Design review: a 68-residue minibinder against an ArsR family transcriptional regulator

The site on this bacterial regulator sets two chemical demands side by side. One part is a nonpolar stretch of prolines and valines, which favors greasy contact and offers side chains no polar partners. Around it lie arginines, a lysine, a glutamate, serines and a tyrosine, which call for matched charges and hydrogen bonds. A small helical binder has to serve both without burying a charge or crowding a tight spot. Every label of stronger or weaker binding below derives from a computed score for the interface, and the structures are likewise modelled, not measured.

Target sequence: MAKALDPHCRAFQSAIDLLARPWTGLILGLLQGGPLRFSELEERAQGVGAKTLSARLKELEARDVVARHVEAGPPVRVRYALTPRGQAFEGVAAAIERWGRVLVAEEAGPRAKTR
Starting binder sequence: SKEEEASREFFNLANKAYEEYKSKILSEDELFEKLEKIKEKIAKKYGKELGSDLYELFMFIIMPLLSQ

Predicted starting complex, target first:
């Protein structure tokens, strides 16, 4: 019978599962620079459809990682920002970027230097 | 204003599409296809930002209702 995972393994796996969902890491990374409108996220996350982007943002809102701010007035404006929980991702993002640079340099080095 | 005009037009078209969905004239997939076309129409007429932001505003209002 499968044994229940260690609480630390479950927390790690939950974080990995969140980041593995398409577009999630990119959205969180874009929001590191401050609040963005839906149109700005859609523009910078080229290739995501509006339905998919909306669904991802709702999922992140539900996990209290992203907050939706509605600004009254003509026109009504909506902005997305990281919550404090979402802001905690900054250190993780930096570590992923550092490791990604290692992976890209290793992969690109042998092939990129063909002359 | 341009923004108020865009909002009125978007919501008029989108509310009609939603009523067709509620009446079973449209499937859920057909509703989303119409919403995308409305987004594109508003984007062409009033600007890409307004099309996208109004789409998301409508989705925010309607998505909880669609799941009931």
């Amino acid at each position: 019978m499968a044994k229940a995972l260690d609480p630390h393994c479950r927390a790690f796996q939950s974080a990995i599962d969140l980041l593995a969902r398409p577009w999630t890491g990119l959205i969180l990374g874009l929001l590191q620079g401050g609040p963005l409108r839906f149109s700005e996220l859609e523009e910078r996350a080229q290739g995501v459809g509006a339905k998919t982007l909306s669904a991802r943002l709702k999922e992140l809102e539900a996990r209290d990682v992203v907050a939706r701010h509605v600004e009254a007035g003509p026109p009504v404006r909506v902005r997305y920002a990281l919550t404090p929980r979402g802001q905690a991702f900054e250190g993780v993002a930096a570590a992923i970027e550092r490791w990604g640079r290692v992976l890209v340099a290793e992969e690109a080095g042998p092939r990129a230097k063909t002359r | 204003s341009k923004e108020e005009e865009a909002s009125r037009e978007f919501f008029n078209l989108a509310n009609k599409a939603y009523e067709e969905y509620k009446s079973k004239i449209l499937s859920e997939d057909e509703l989303f296809e119409k919403l995308e076309k409305i987004k594109e129409k508003i984007a062409k007429k009033y600007g890409k930002e307004l099309g996208s932001d109004l789409y998301e505003l409508f989705m925010f209002i309607i998505m909880p209702l669609l799941s009931q």

The target's nonpolar stretch comprises V70, A72, P74, P75, V76 and V78. Its polar surroundings include R37, S39, E42, K51, S54, R68, R77 and Y80. In the starting model, binder helix 1 met the prolines through E3 and E4. Helix 2 reached the target's K51 with F32, while K39 paired with E42 and touched A50. Helix 3 supplied most of the remaining contacts, from E49 to M63. This design was the first baseline.

1. The first candidate carried the substitution L57Y on helix 3. The old leucine touched the target's V76. Predicted binding was stronger, and Y57 joined the baseline. The tyrosine reached V70 as well as V76, and neighboring D53, L54 and E56 gained contacts with R77, V76 and V78. E56 lost its salt bridge with R68. A larger aromatic side chain probably covered more of the nonpolar surface.

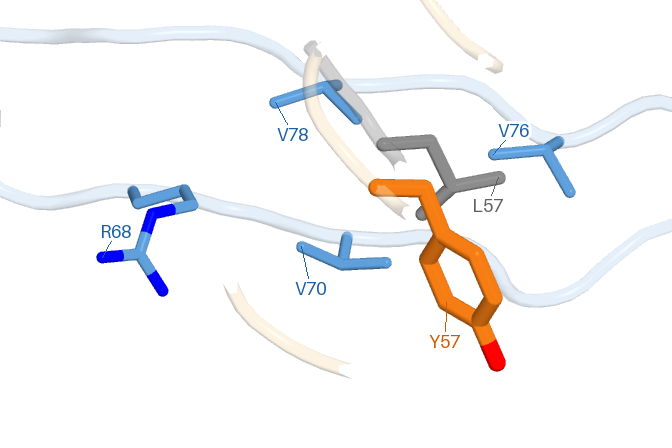
Close-up of L57Y, with the old side chain gray, the new one orange and the target's R68, V70, V76 and V78 blue. The close-ups each come from a single predicted structure, whose polar contacts are dashed; the text counts only contacts that most of the models share.

2. The next substitution was E3D, near the start of helix 1, where the glutamate rested against the target's P75. With this change, predicted binding was stronger again, and D3 was carried forward. The aspartate touched both P74 and P75. It kept the negative charge, so its shorter length is the likelier source of the better fit.

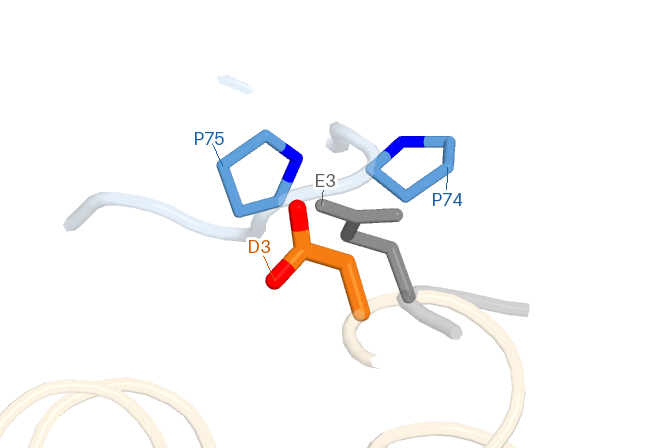
Close-up of E3D beside the target's P74 and P75.

3. On helix 3, L54I replaced a leucine that lay against the target's V76. The result was weaker predicted binding, so the baseline kept L54. Isoleucine touched P75 instead of V76, and Y57 lost its contact with V70, although D53 gained a salt bridge with R77. Both side chains are nonpolar and similar in size, so the difference probably lies in shape.

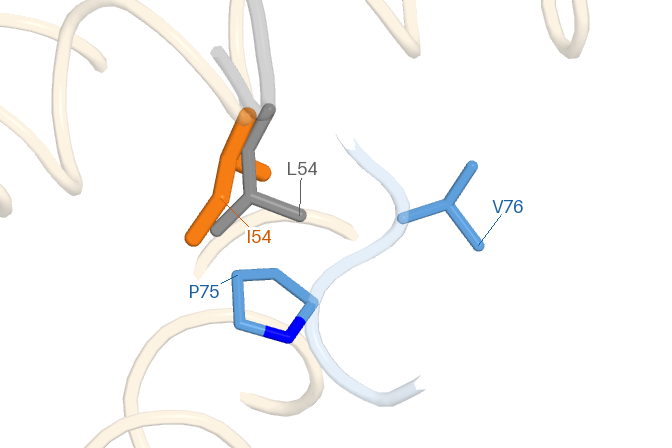
Close-up of L54I beside the target's P75 and V76.

4. S7I changed a helix 1 serine that only just reached the target's V76. Predicted binding was far weaker, and the substitution was dropped. I7 did make a nonpolar contact with P75, but D3 lost P75, E4 lost P74 and S52 lost F38. The extra bulk may have disturbed these neighbors, though the contacts alone do not account for so large a drop.

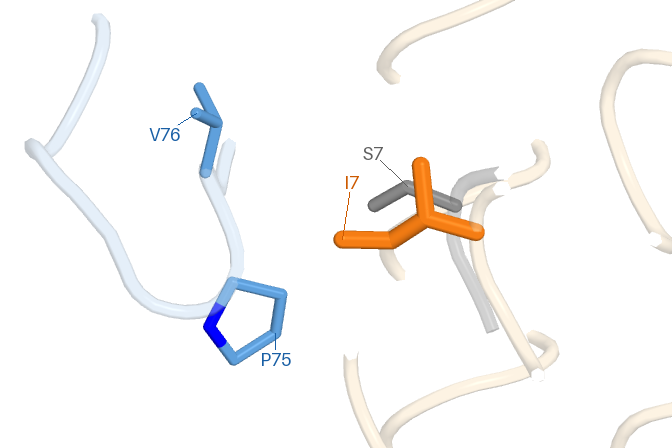
Close-up of S7I beside the target's P75 and V76.

5. E56Q altered a helix 3 glutamate that touched the target's F38, S54, V78 and Y80 and hydrogen-bonded to S54 and Y80. Predicted binding was about the same, and E56 stayed in the baseline. Glutamine kept both hydrogen bonds and most of the contacts. It is close to glutamate in size and still polar, which suggests that the negative charge itself mattered little here.

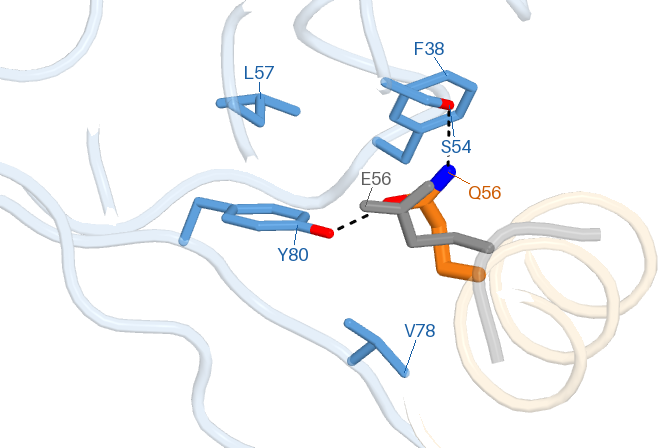
Close-up of E56Q with the target's F38, S54, L57, V78 and Y80.

6. E4D shortened another helix 1 acid, one that lay against the target's P74. There was no real change in predicted binding, and the baseline retained E4. D4 touched the same proline. With charge and contact both preserved, the small loss of length was probably tolerated.

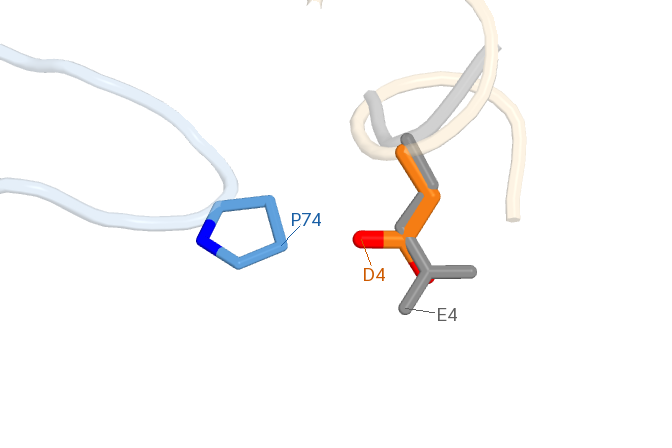
Close-up of E4D beside the target's P74.

7. E56H returned to the glutamate that contacted the target's F38, S54, V78 and Y80, with hydrogen bonds to S54 and Y80. This time predicted binding was weaker, and E56 remained. Histidine held both hydrogen bonds and the same local contacts as glutamine had, so contacts at this position do not explain the result. Farther away, F32 lost K51, K39 lost A50, and E36 lost a hydrogen bond to the backbone of K51.

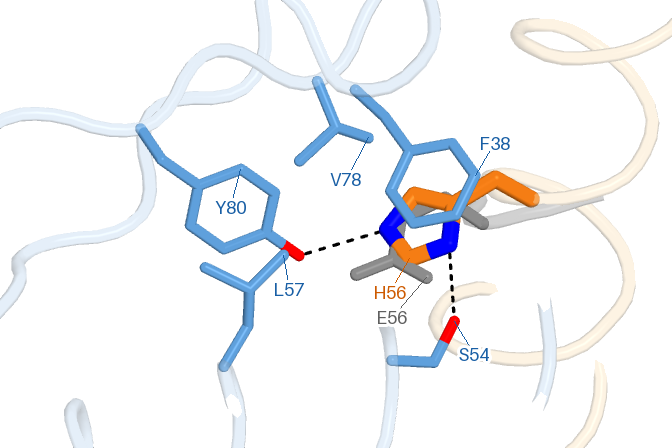
Close-up of E56H with the target's F38, S54, L57, V78 and Y80.

8. S52Y replaced a small helix 3 serine that touched the target's F38 and S39 and hydrogen-bonded to E42. Predicted binding was far weaker, leaving S52 in place. The model gave no placement reliable enough for its new contacts to be read. Tyrosine is much larger than serine, so crowding is a plausible cause.

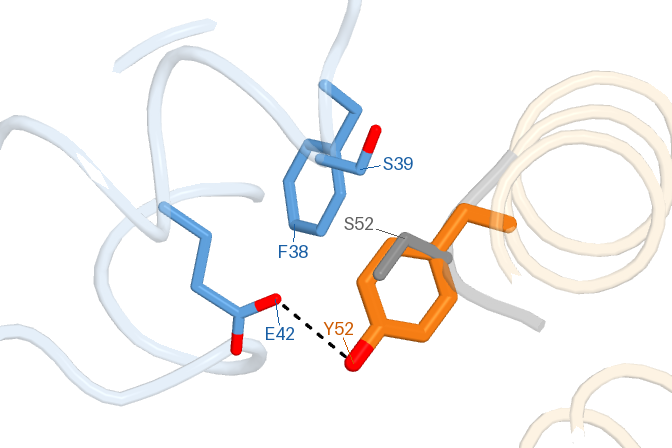
Close-up of S52Y with the target's F38, S39 and E42.

9. Y55L removed a helix 3 tyrosine that lay against the target's F38 and A50. Binding was predicted to be far weaker, and Y55 was kept. The whole binder shifted, leaving L55 only marginally near A50. K39 lost A50, E49 lost S39, and E36 came close to the like-charged E42. Leucine lacks the aromatic ring and its reach, which may be what this spot needs.

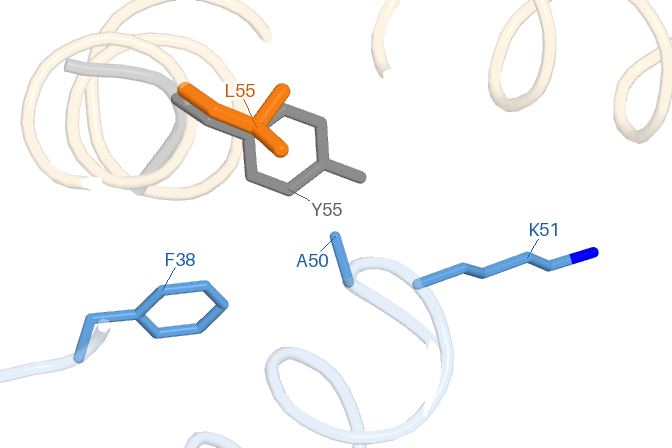
Close-up of Y55L with the target's F38, A50 and K51.

10. F60I exchanged a helix 3 phenylalanine that touched the target's K58 and R68. Predicted binding was far stronger, and I60 entered the baseline alongside Y57 and D3. The isoleucine kept R68 and gained V78 while giving up K58. A smaller, aliphatic side chain probably suits the valine better than the bulky ring did.

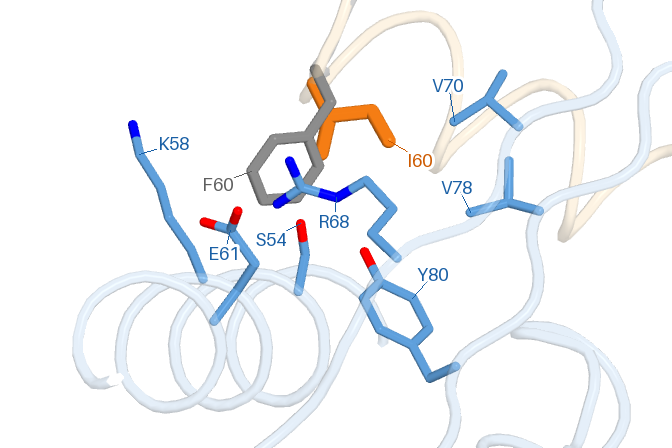
Close-up of F60I with the target's S54, K58, E61, R68, V70, V78 and Y80.

11. L54R placed a long, positively charged side chain where leucine touched the target's V76. Predicted binding was weaker, so L54 stayed. The arginine made only marginal approaches to P75 and V76. D3 and E4 both lost P74, and D53 lost its salt bridge with R37. A positive charge has little to gain from this nonpolar stretch, a likely reason for the decline.

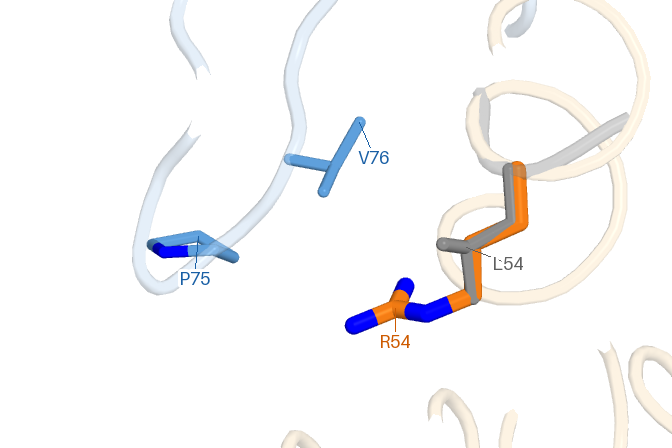
Close-up of L54R beside the target's P75 and V76.

12. I60Q tested a polar side chain in place of the isoleucine that touched the target's R68 and V78. Predicted binding was far weaker, and the baseline held on to I60. Glutamine hydrogen-bonded to both the side chain and the backbone of S54 and kept R68, but it lost V78. The new hydrogen bonds apparently did not repay the loss of nonpolar character.

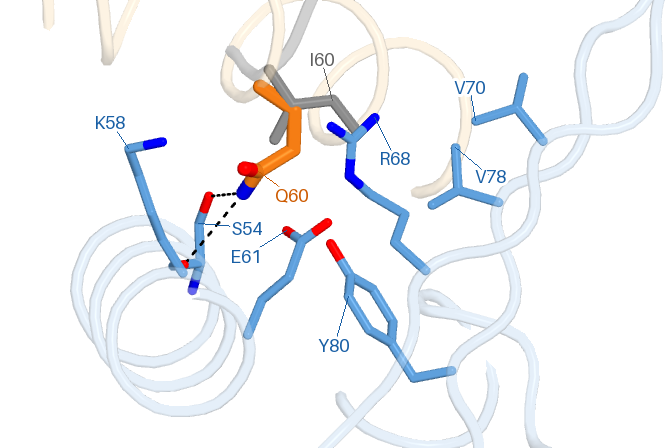
Close-up of I60Q with the target's S54, K58, E61, R68, V70, V78 and Y80.

13. D3W put a large aromatic residue on helix 1 in place of the aspartate touching the target's P74 and P75. Predicted binding was far weaker, and D3 was retained. The binder moved as a whole, and W3 came only marginally near the two prolines. E4 lost P74, K39 lost A50 and S52 lost S39, while D29 gained a salt bridge with K51. Tryptophan's bulk was probably too much for this spot.

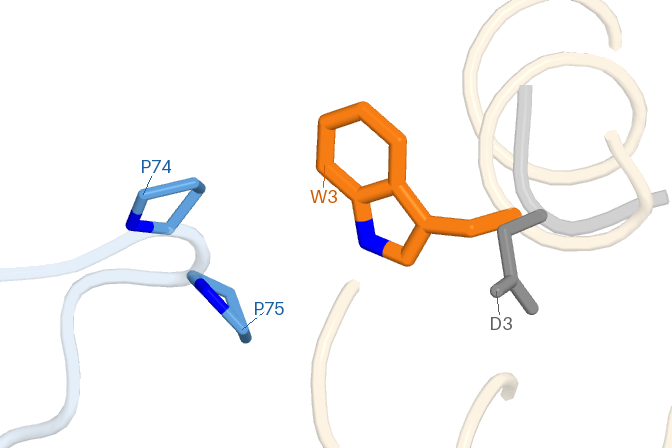
Close-up of D3W by the target's P74 and P75, with the old binder laid onto the new pose.

14. E49D shortened a helix 3 acid that touched the target's S39. Predicted binding was essentially unchanged, and E49 stayed. D49 kept S39 and added a salt bridge with R37, yet this brought no predicted gain. R37 was already paired with the binder's D53 in the baseline, so a second acid may have added little.

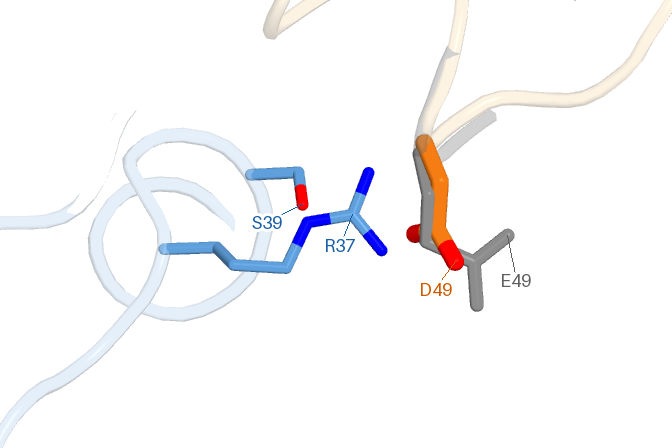
Close-up of E49D beside the target's R37 and S39.

15. F32M replaced the helix 2 phenylalanine lying against the target's K51. Predicted binding stayed level, and F32 was kept. Methionine held the K51 contact. Elsewhere, F11 gained V76 and L50 gained P75, while L54 lost V76 and I60 lost V78. Both side chains are sizeable and nonpolar, which may be enough at this position.

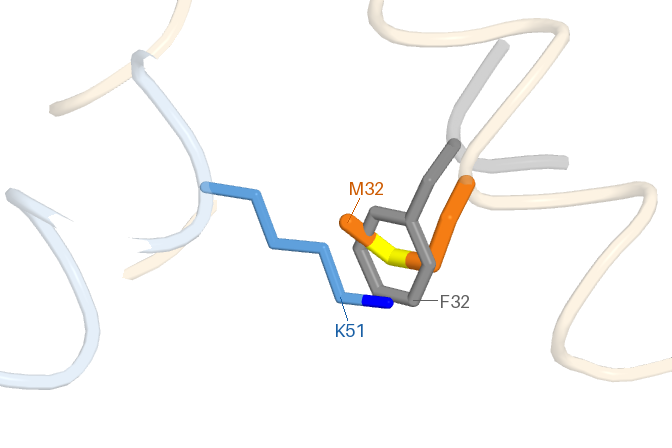
Close-up of F32M beside the target's K51.

16. E56Y brought an aromatic ring to the position where glutamate touched the target's F38, S54, V78 and Y80 and hydrogen-bonded to S54 and Y80. The outcome was far weaker predicted binding, and E56 remained. Tyrosine kept all four contacts but lost the hydrogen bond to S54. Its greater bulk may be poorly tolerated, since the similarly sized glutamine had been neutral.

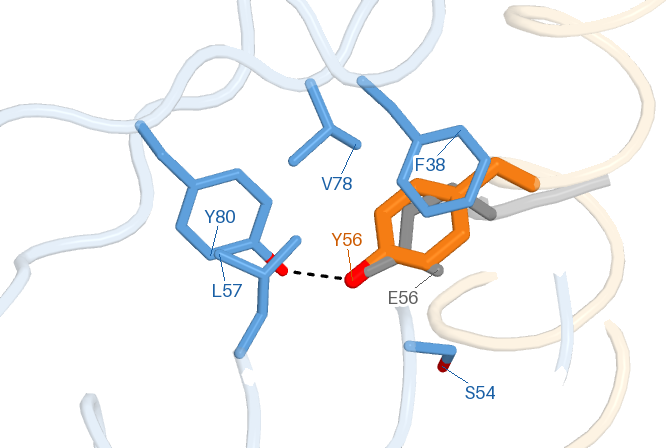
Close-up of E56Y with the target's F38, S54, L57, V78 and Y80.

17. D53Y removed a helix 3 aspartate that formed a salt bridge with the target's R37, hydrogen-bonded to the backbone of S39 and touched V76 and R77. Predicted binding was far weaker, and D53 was kept. No dependable pose emerged, so the tyrosine's contacts cannot be interpreted. Losing a negative charge beside two arginines is a likely contributor.

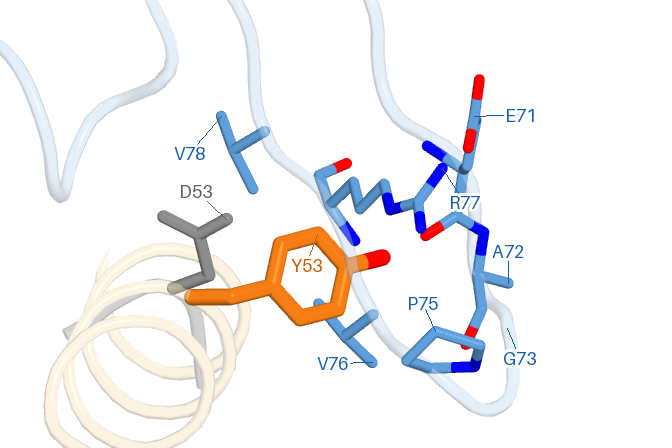
Close-up of D53Y laid onto the earlier design's pose, with the target's E71, A72, G73, P75, V76, R77 and V78.

18. L54Y set an aromatic side chain where leucine touched the target's V76. Predicted binding was weaker, and L54 stayed in the baseline. Y54 touched both P75 and V76, and E49 gained contact with R37. The listed contacts therefore do not explain the decline, though the larger ring may fit less well.

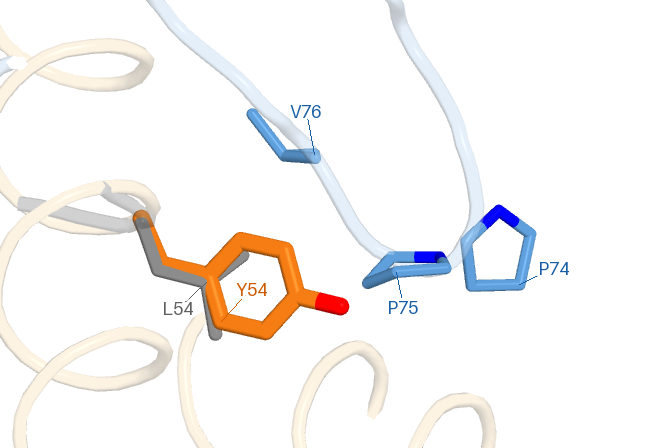
Close-up of L54Y beside the target's P74, P75 and V76.

The overall best candidate combined L57Y, E3D and F60I, and its predicted binding was far stronger than that of the starting design.

Final binder sequence: SKDEEASREFFNLANKAYEEYKSKILSEDELFEKLEKIKEKIAKKYGKELGSDLYEYFMIIIMPLLSQ

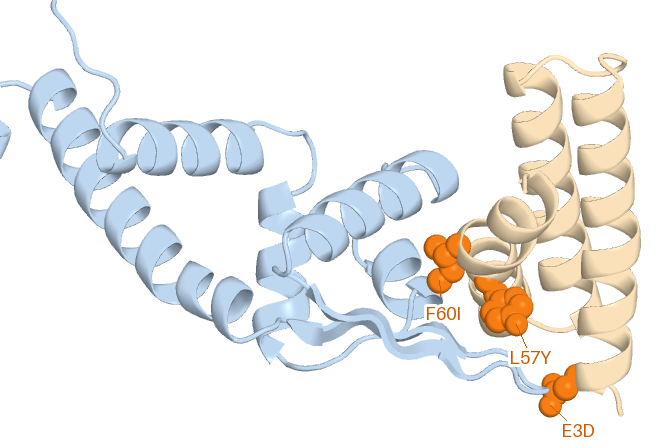
The whole final complex, with the target pale blue, the binder pale orange and the side chains that differ from the start shown as orange spheres.

What this target wants from a binder, according to the predictions, is a helix 3 that alternates between the site's two chemistries. For the nonpolar stretch, they favor tyrosine at 57 over leucine, leucine at 54 over isoleucine, arginine or tyrosine, and isoleucine at 60 over phenylalanine or glutamine. For the polar surroundings, they favor aspartate at 53 near R37 and R77, and a small serine at 52 near E42. Position 56 accepts glutamate or glutamine, but not histidine or tyrosine. Tyrosine at 55 is favored over leucine beside F38 and A50.

On helix 1, a short acid at 3 is preferred beside the prolines, and either acid serves at 4. Position 7 is best left as serine rather than isoleucine. At 32 and 49 the conservative swaps tried were neutral, so those positions leave some freedom. K39, which pairs with E42, was never varied, and its importance remains open.

The main things to avoid are added bulk at 3, 7 or 52, polar or charged side chains at 54 or 60, and loss of the acid at 53. A new contact or hydrogen bond is also a poor guide on its own: several candidates gained one and were still predicted to bind more weakly.